How does a helical binder grip a surface where aromatic rings lie among polar side chains? That is the problem posed by this site on a CBM56 domain-containing protein from Reticulibacter mediterranei. Tyrosines offer faces to cover, while nearby amides and hydroxyls need hydrogen-bond partners if they are to give up water. All structures here are modeled, so every effect on binding is a prediction rather than a measurement.

The target sequence is: MLVDYVRAYTSGGSGGTTPTPTPTSGGSCTGTFTQGVVSASSTSALPWFKPCGWTAGYVILHYITPNVSQQNVYMTYNSGNARWEYTVSNINAGQVLQYQFTYQQNGLQYDTGWYSWTHP

The starting design, a 90-residue minibinder, is: SLEEDIEIAEQVLLNLAAQAKSPEQFERRAEGFWGKRAQIHLFDLGQALERASSDEEARRIARRYARDYRELRRHHEEIKEALIELLRRQ

Predicted structure:
Amino acid sequence: MLVDYVRAYTSGGSGGTTPTPTPTSGGSCTGTFTQGVVSASSTSALPWFKPCGWTAGYVILHYITPNVSQQNVYMTYNSGNARWEYTVSNINAGQVLQYQFTYQQNGLQYDTGWYSWTHP
Amino acid sequence: SLEEDIEIAEQVLLNLAAQAKSPEQFERRAEGFWGKRAQIHLFDLGQALERASSDEEARRIARRYARDYRELRRHHEEIKEALIELLRRQ
Repeated sequence: MLVDYVRAYTSGGSGGTTPTPTPTSGGSCTGTFTQGVVSASSTSALPWFKPCGWTAGYVILHYITPNVSQQNVYMTYNSGNARWEYTVSNINAGQVLQYQFTYQQNGLQYDTGWYSWTHP
Repeated sequence: SLEEDIEIAEQVLLNLAAQAKSPEQFERRAEGFWGKRAQIHLFDLGQALERASSDEEARRIARRYARDYRELRRHHEEIKEALIELLRRQ
């Protein structure tokens, strides 16, 4: 739902800035990107997307949990971790997060396959 | 929100313009981006309609999404055309 974007994507907003600061781009990457999920809390998860040596124009997370039908959200670039992140709430121990990325690399748009992660 | 989506789209279009080698390349990439936005908008409409509790609610949802779609497309075209013009002057 687009409502999650009510928090202003201003010209200076975290998700809206071109990642122009000197990112520590993915030093040991061997492919196009890396990705994963970390537990953000007992009821939330943090999927992430990390370009290997390039800067994404945008990254969109598509996700499904047992508690919500598919959501499509812009991810936010975290310069401290040099990766795109989004916190998914309402996912409890034993529940599966299904997720997919759409990313823009050098002006072209790509979709990944679907991944799964089980909340510990 | 519509305003938030518009702001994100502006930043994306600016980035695409900065990366583009020609106005034609920019336009092709901008249309690809619009295609994904339109796909998501229509997907979200479908989900909202599935949750509607009455025909009247479904009609209200469809009208809202149709209005938003038109505004999003109109804004996309305005920014895209402005950036094409800027690229042609380079």

Every change is made to the binder, and each round is compared with the working design, the best one so far.

## Round 1: two arginines

What do R29W and R51K do in helix 2? The pair is predicted to bind more tightly and becomes the working design. The pose shifts, and W29 lies against target loop residues N106 and G107, as the arginine did. K51, like R51, only grazes target S69. A broad, rigid indole may cover the glycine-containing loop better than a flexible arginine, though neither change is tested alone.

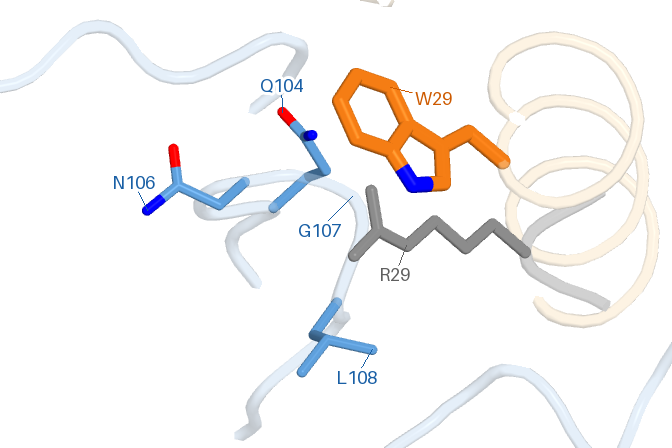
R29W near target N106 and G107, with the old side chain gray, the new one orange and target residues blue. The close-ups each come from a single predicted structure, whose polar contacts are dashed; the discussion ignores those that don't recur across predictions.

## Round 2: positions 8 and 16

How does helix 1 take I8L and L16Y? Predicted binding is far weaker, and both are dropped. I8 had rested on target Y74 and L16 on target Q104, but the variant cannot be placed reliably. Moving a branch point or adding a ring could each spoil a close fit.

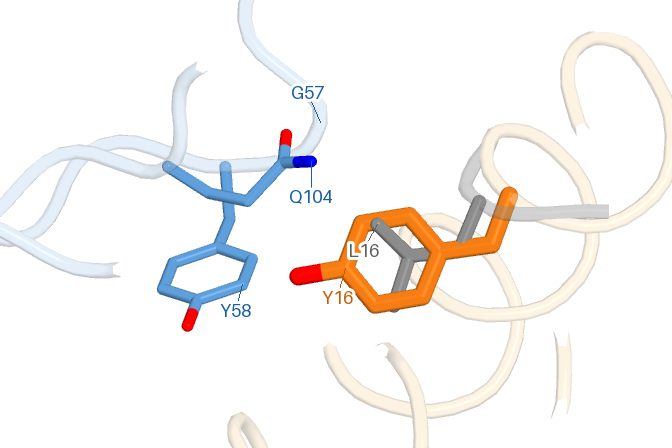
L16Y laid onto the earlier pose, near target G57, Y58 and Q104.

## Round 3: positions 12, 33 and 37

What about V12I in helix 1, with F33L and R37K in helix 2? This variant is predicted to bind more weakly and is set aside. In a shifted pose, residue 12 trades target Y58 for Y74, and target Q104 loses the binder's L16 while gaining W29. K37 remains marginal at target Y74. L33 still reaches both target tyrosines, but may suit them less well than an aromatic ring.

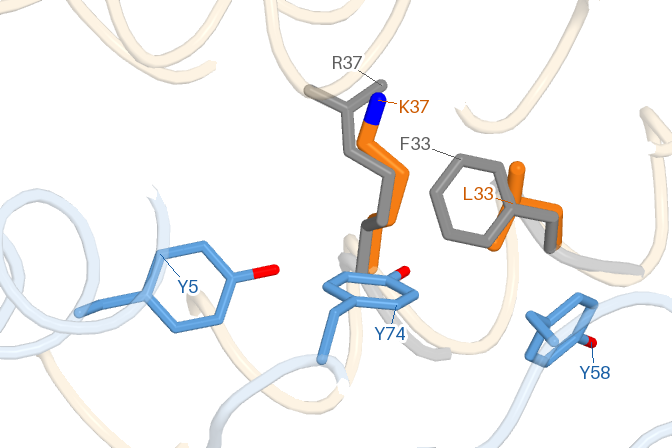
F33L and R37K near target Y58 and Y74, with the old binder laid onto the new pose.

## Round 4: position 9

Does A9I in helix 1 matter? It is predicted to bind far more tightly, and it joins the working design. Yet neither side chain touches the target consistently. Elsewhere, binder I79 and A82 gain contact with target Y5 and L2, while binder K36 loses its salt bridge to target D111. The larger side chain may improve packing within the binder, but the contacts leave the cause open.

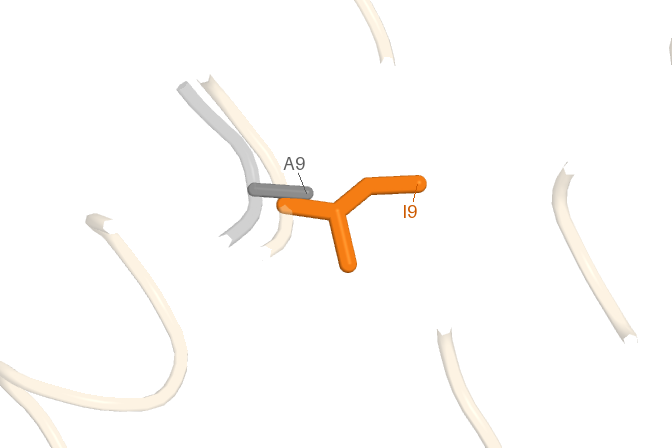
A9I, with the old binder laid onto the new pose and no target residue close enough to draw.

## Round 5: position 10

What happens when E10R reverses a charge in helix 1? Predicted binding stays about the same, so E10 remains. The glutamate leaned on target Y5, whereas the arginine finds no lasting partner. The pose shifts and binder I79, A82 and L86 lose their contacts, which suggests these are dispensable.

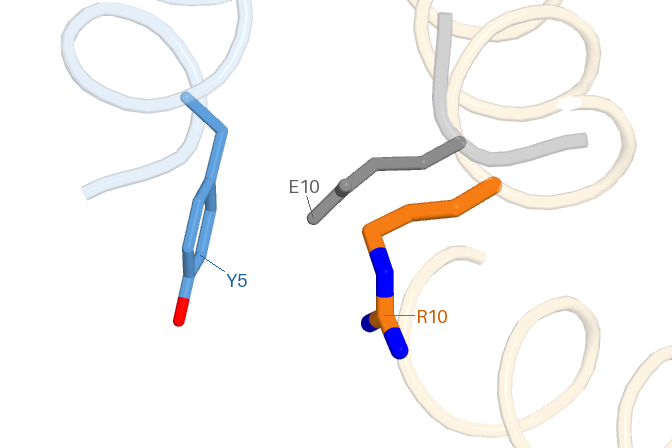
E10R near target Y5.

## Round 6: position 15

What follows from N15S in helix 1? The binder is predicted to hold far more weakly, and N15 stays. The asparagine sat against target P21 and G57, hydrogen bonding to the G57 backbone. Serine merely brushes target A56 and G57, probably because it is too short to make that bond. Binder I79 and A82 also let go, but that cost little in round 5.

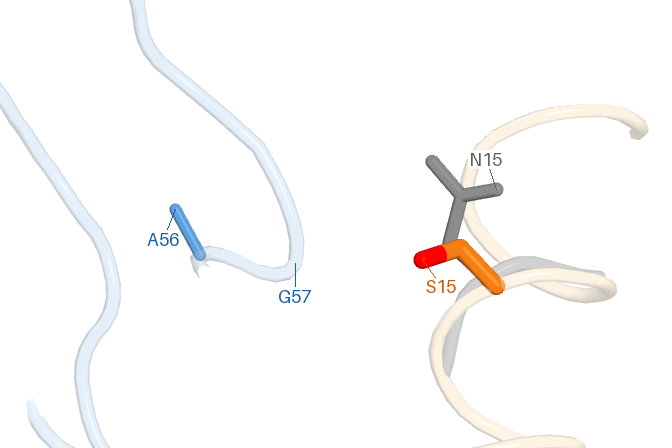
N15S near target A56 and G57, with the old binder laid onto the new pose.

## Round 7: positions 14, 15 and 44

How do L14S and N15W in helix 1 fare alongside D44T in helix 2? Far more weakly bound in the prediction, this variant is discarded. No dependable pose emerges. The changes replace a leucine resting on target Y9 and the side chains that hydrogen bond to target G57 and N72. Losing N15 could be enough, given round 6, but the others may contribute.

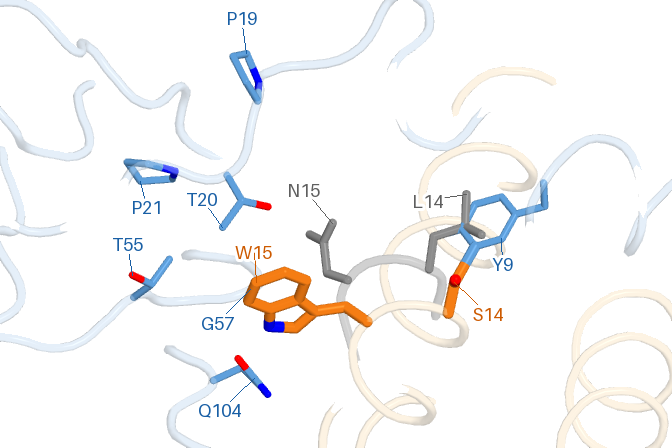
N15W and L14S near target Y9, P21, T55 and G57.

## Round 8: position 43

What does F43M do in helix 2? It is predicted to bind more weakly, so phenylalanine stays. The ring lay against target Q70, while methionine only skims Q70 and N72. Binder D44 also loses its hydrogen bond to target N72, although binder Q19 gains one to the target T55 backbone. A flexible chain may support this part of the interface less well than a ring.

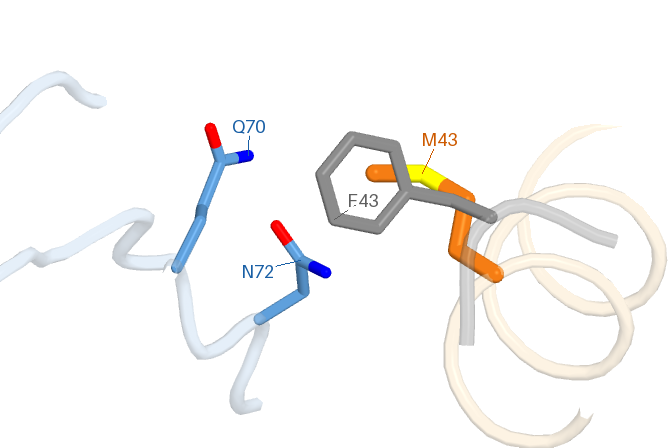
F43M near target Q70 and N72.

## Round 9: positions 10, 14 and 47

And E10L and L14I in helix 1, with Q47T in helix 2? Binding is predicted to be essentially unchanged, and none is kept. L10 and I14 preserve contact with target Y5 and Y9. The shorter T47 gives up glutamine's hydrogen bonds to target S69 and the Q70 backbone. Those bonds seem optional, unless the other changes compensate.

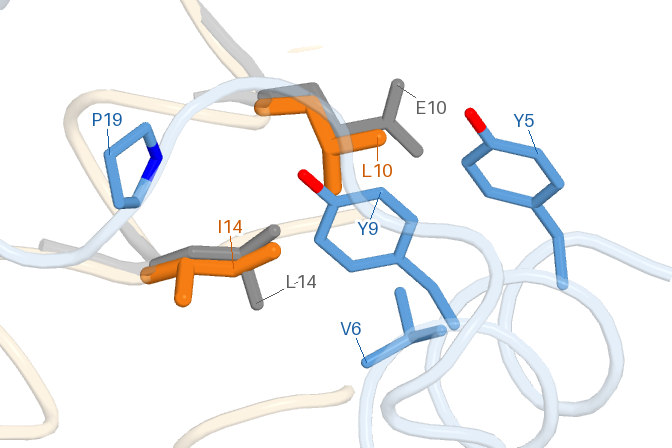
E10L and L14I near target Y5, V6 and Y9.

## Round 10: positions 10 and 18

Do E10V and A18S alter what helix 1 offers? The predicted grip is much the same, so the working design stands. V10 still meets target Y5, and residue 18 exchanges a glancing contact with target Y9 for one with T20. Position 10 appears indifferent to charge.

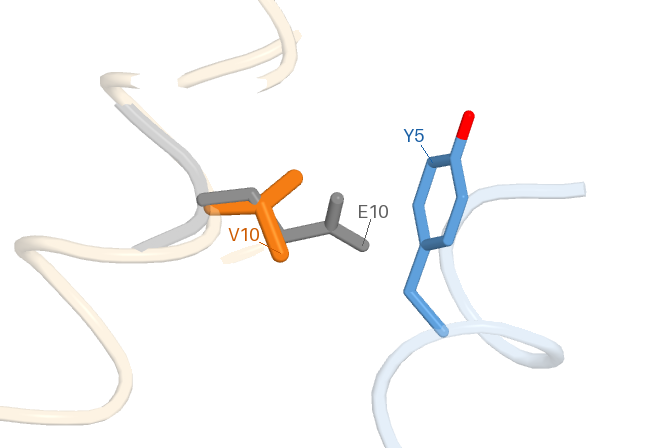
E10V near target Y5.

## Round 11: positions 32 and 47

What comes of adding charges to helix 2 with G32D and Q47R? The result is predicted to bind more weakly and is not kept. D32 hovers by target G107 and Q109, where glycine had brushed Y58 and Q109. R47 keeps the bond to the target Q70 backbone but loses the one to S69. The pose shifts, and binder D44 again parts from target N72. Either bulkier side chain could be responsible.

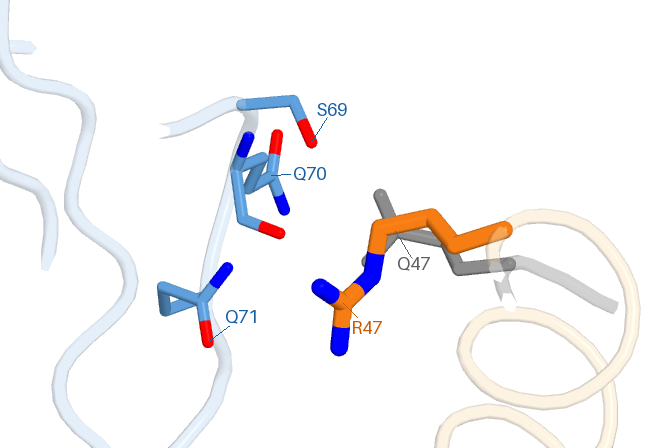
Q47R near target S69, Q70 and Q71.

## Round 12: positions 11 and 12

How does helix 1 respond to Q11F and V12K? Predicted binding weakens sharply, and both are rejected. Q11 had touched target P19 and V12 had nestled against target Y58, but the variant's placement is uncertain. Burying a lysine's charge in place of valine would be costly, though the new phenylalanine might also crowd the interface.

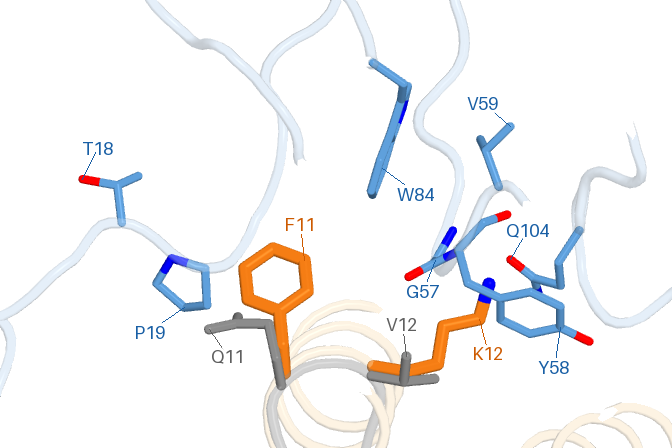
Q11F and V12K laid onto the earlier pose, near target P19 and Y58.

## Round 13: positions 19, 25 and 37

What about Q19L in helix 1, with Q25E and R37F in helix 2? Together they are predicted to bind more tightly, and all are carried forward. L19 keeps contact with target T55, F37 settles against target Y74 where arginine only grazed it, and residue 25 still has no regular partner. The pose shifts, adding a hydrogen bond from the binder's G32 backbone to target Q109 as binder E10, I79 and A82 disengage. Better nonpolar coverage is a plausible reason, but no change can claim the gain alone.

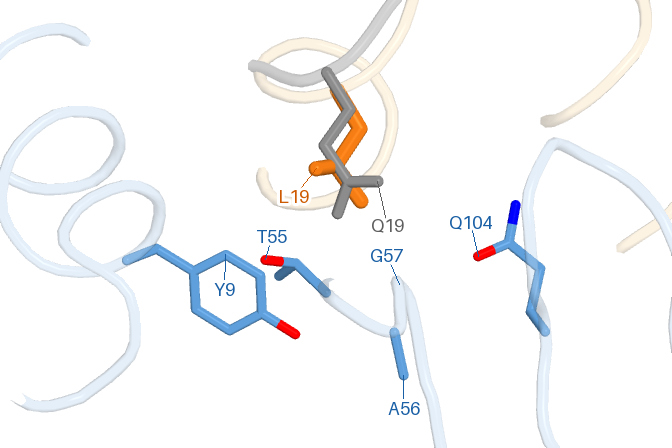
Q19L near target T55, A56 and G57, with the old binder laid onto the new pose.

## Round 14: positions 8, 19 and 47

Where do I8M and L19A in helix 1, plus Q47Y in helix 2, lead? They give far weaker predicted binding and are dropped. M8 still meets target Y74, but A19 no longer holds target T55. Y47 leans on target S69 without glutamine's hydrogen bonds, and the shifted pose breaks the bond between binder G32 and target Q109. Shortening residue 19 is one suspect among several.

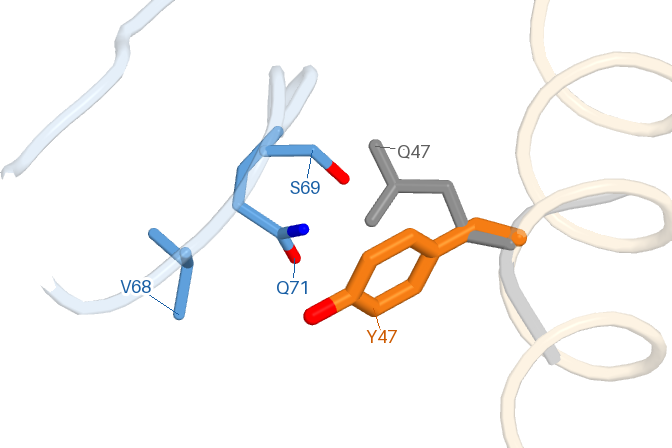
Q47Y near target V68, S69 and Q71, with the old binder laid onto the new pose.

## Round 15: position 43

Does the hydroxyl added by F43Y in helix 2 count? Binding is predicted to be about as tight as before, and F43 stays. In a shifted pose, tyrosine only skims target Q70 and N72, just as methionine did, yet binder D44 keeps its bond to N72. The ring may therefore matter more for supporting its surroundings than for touching Q70.

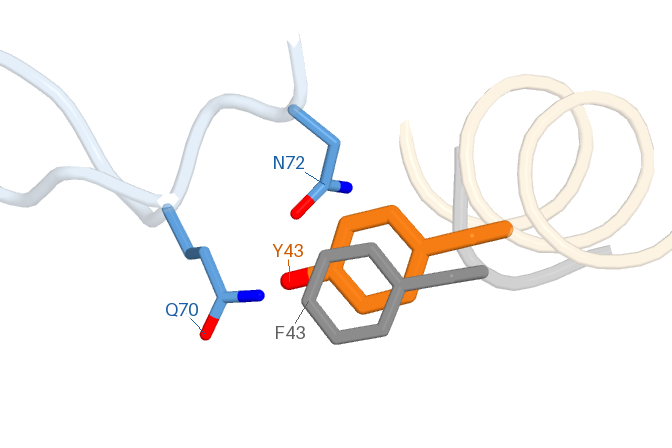
F43Y near target Q70 and N72.

## Round 16: positions 16 and 19

What do L16Y and L19S do together in helix 1? The variant is predicted to bind far more weakly, so both leucines stay. Y16 still touches target Q104, but S19 falls away from target T55. As the pose shifts, binder N15 loses target G57 and binder G32 loses its bond to target Q109. Restoring the salt bridge between binder K36 and target D111 does not compensate. The result echoes both rounds 2 and 14, so either change may be at fault.

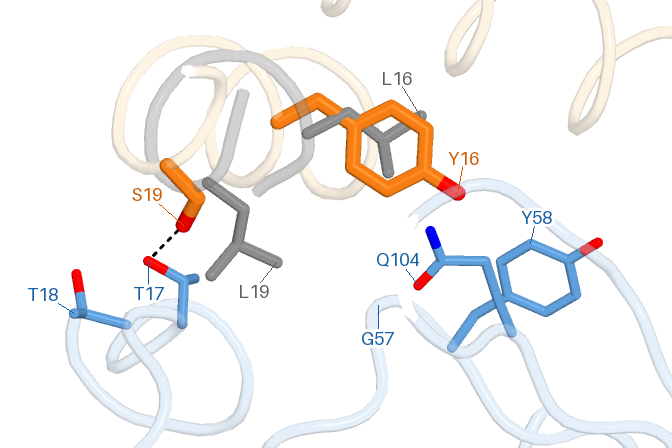
L16Y and L19S near target G57, Y58 and Q104, with the old binder laid onto the new pose.

## Round 17: positions 12, 27 and 81

How does V12I in helix 1 fare with E27D in helix 2 and E81R in helix 3? Predicted binding hardly moves, and the changes are not adopted. I12 spans target Y58 and Y74, while positions 27 and 81 have no persistent target partners before or after. The pose shifts, with binder G32 releasing target Q109 and binder I79 reaching target L2. Isoleucine seems acceptable here, which points tentatively to F33L or R37K in round 3.

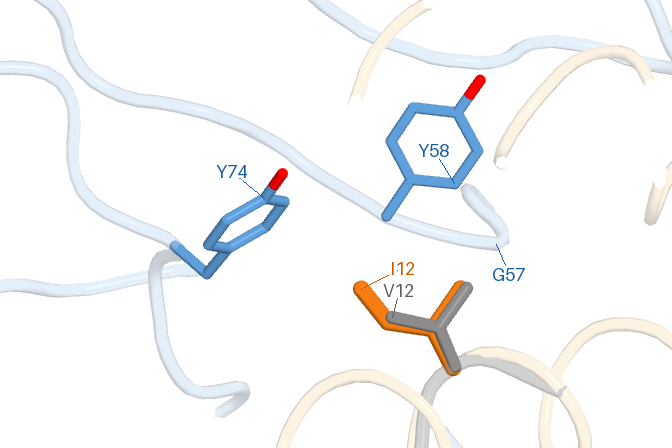
V12I near target G57, Y58 and Y74, with the old binder laid onto the new pose.

## What this target wants

The best design is the one from round 13, carrying A9I, Q19L, Q25E, R29W, R37F and R51K. It is predicted to bind far more tightly than the start, with a confidently modeled interface.

Its sequence is: SLEEDIEIIEQVLLNLAALAKSPEEFERWAEGFWGKFAQIHLFDLGQALEKASSDEEARRIARRYARDYRELRRHHEEIKEALIELLRRQ

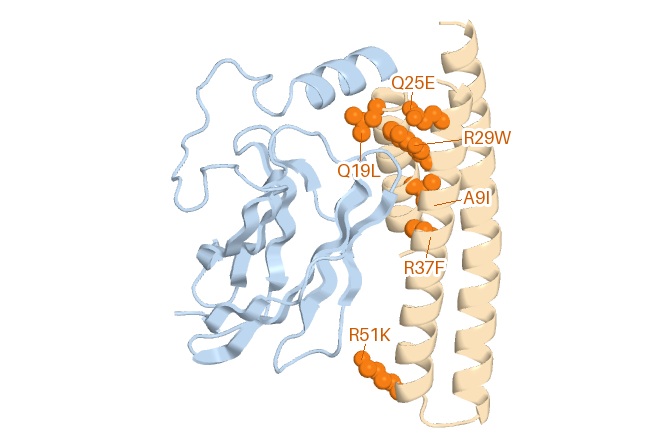
The final complex, with the target pale blue, the binder pale orange and side chains that differ from the start as orange spheres.

The predictions favor nonpolar cover for target Y58 and Y74, supplied by binder I8, V12, F33 and F37. Binder L16 against target Q104, L19 against T55 and W29 over N106 and G107 extend that surface, though their evidence comes from combined changes. Binder K36 and I40 line the strands around target I60, but are never varied.

Single changes give the clearest preferences: isoleucine over alanine at binder position 9, an aromatic ring at 43, and asparagine at 15, which bonds to the target G57 backbone. The bond from binder D44 to target N72 also looks worth preserving. Binder position 10 is permissive, and neither the helix 3 contacts nor the salt bridge to target D111 appears essential.

The predictions argue against serine at binder position 15 and methionine at 43. With less certainty, they also disfavor lysine at 12, tyrosine at 16, small side chains at 19, aspartate at 32 and bulky replacements at 47.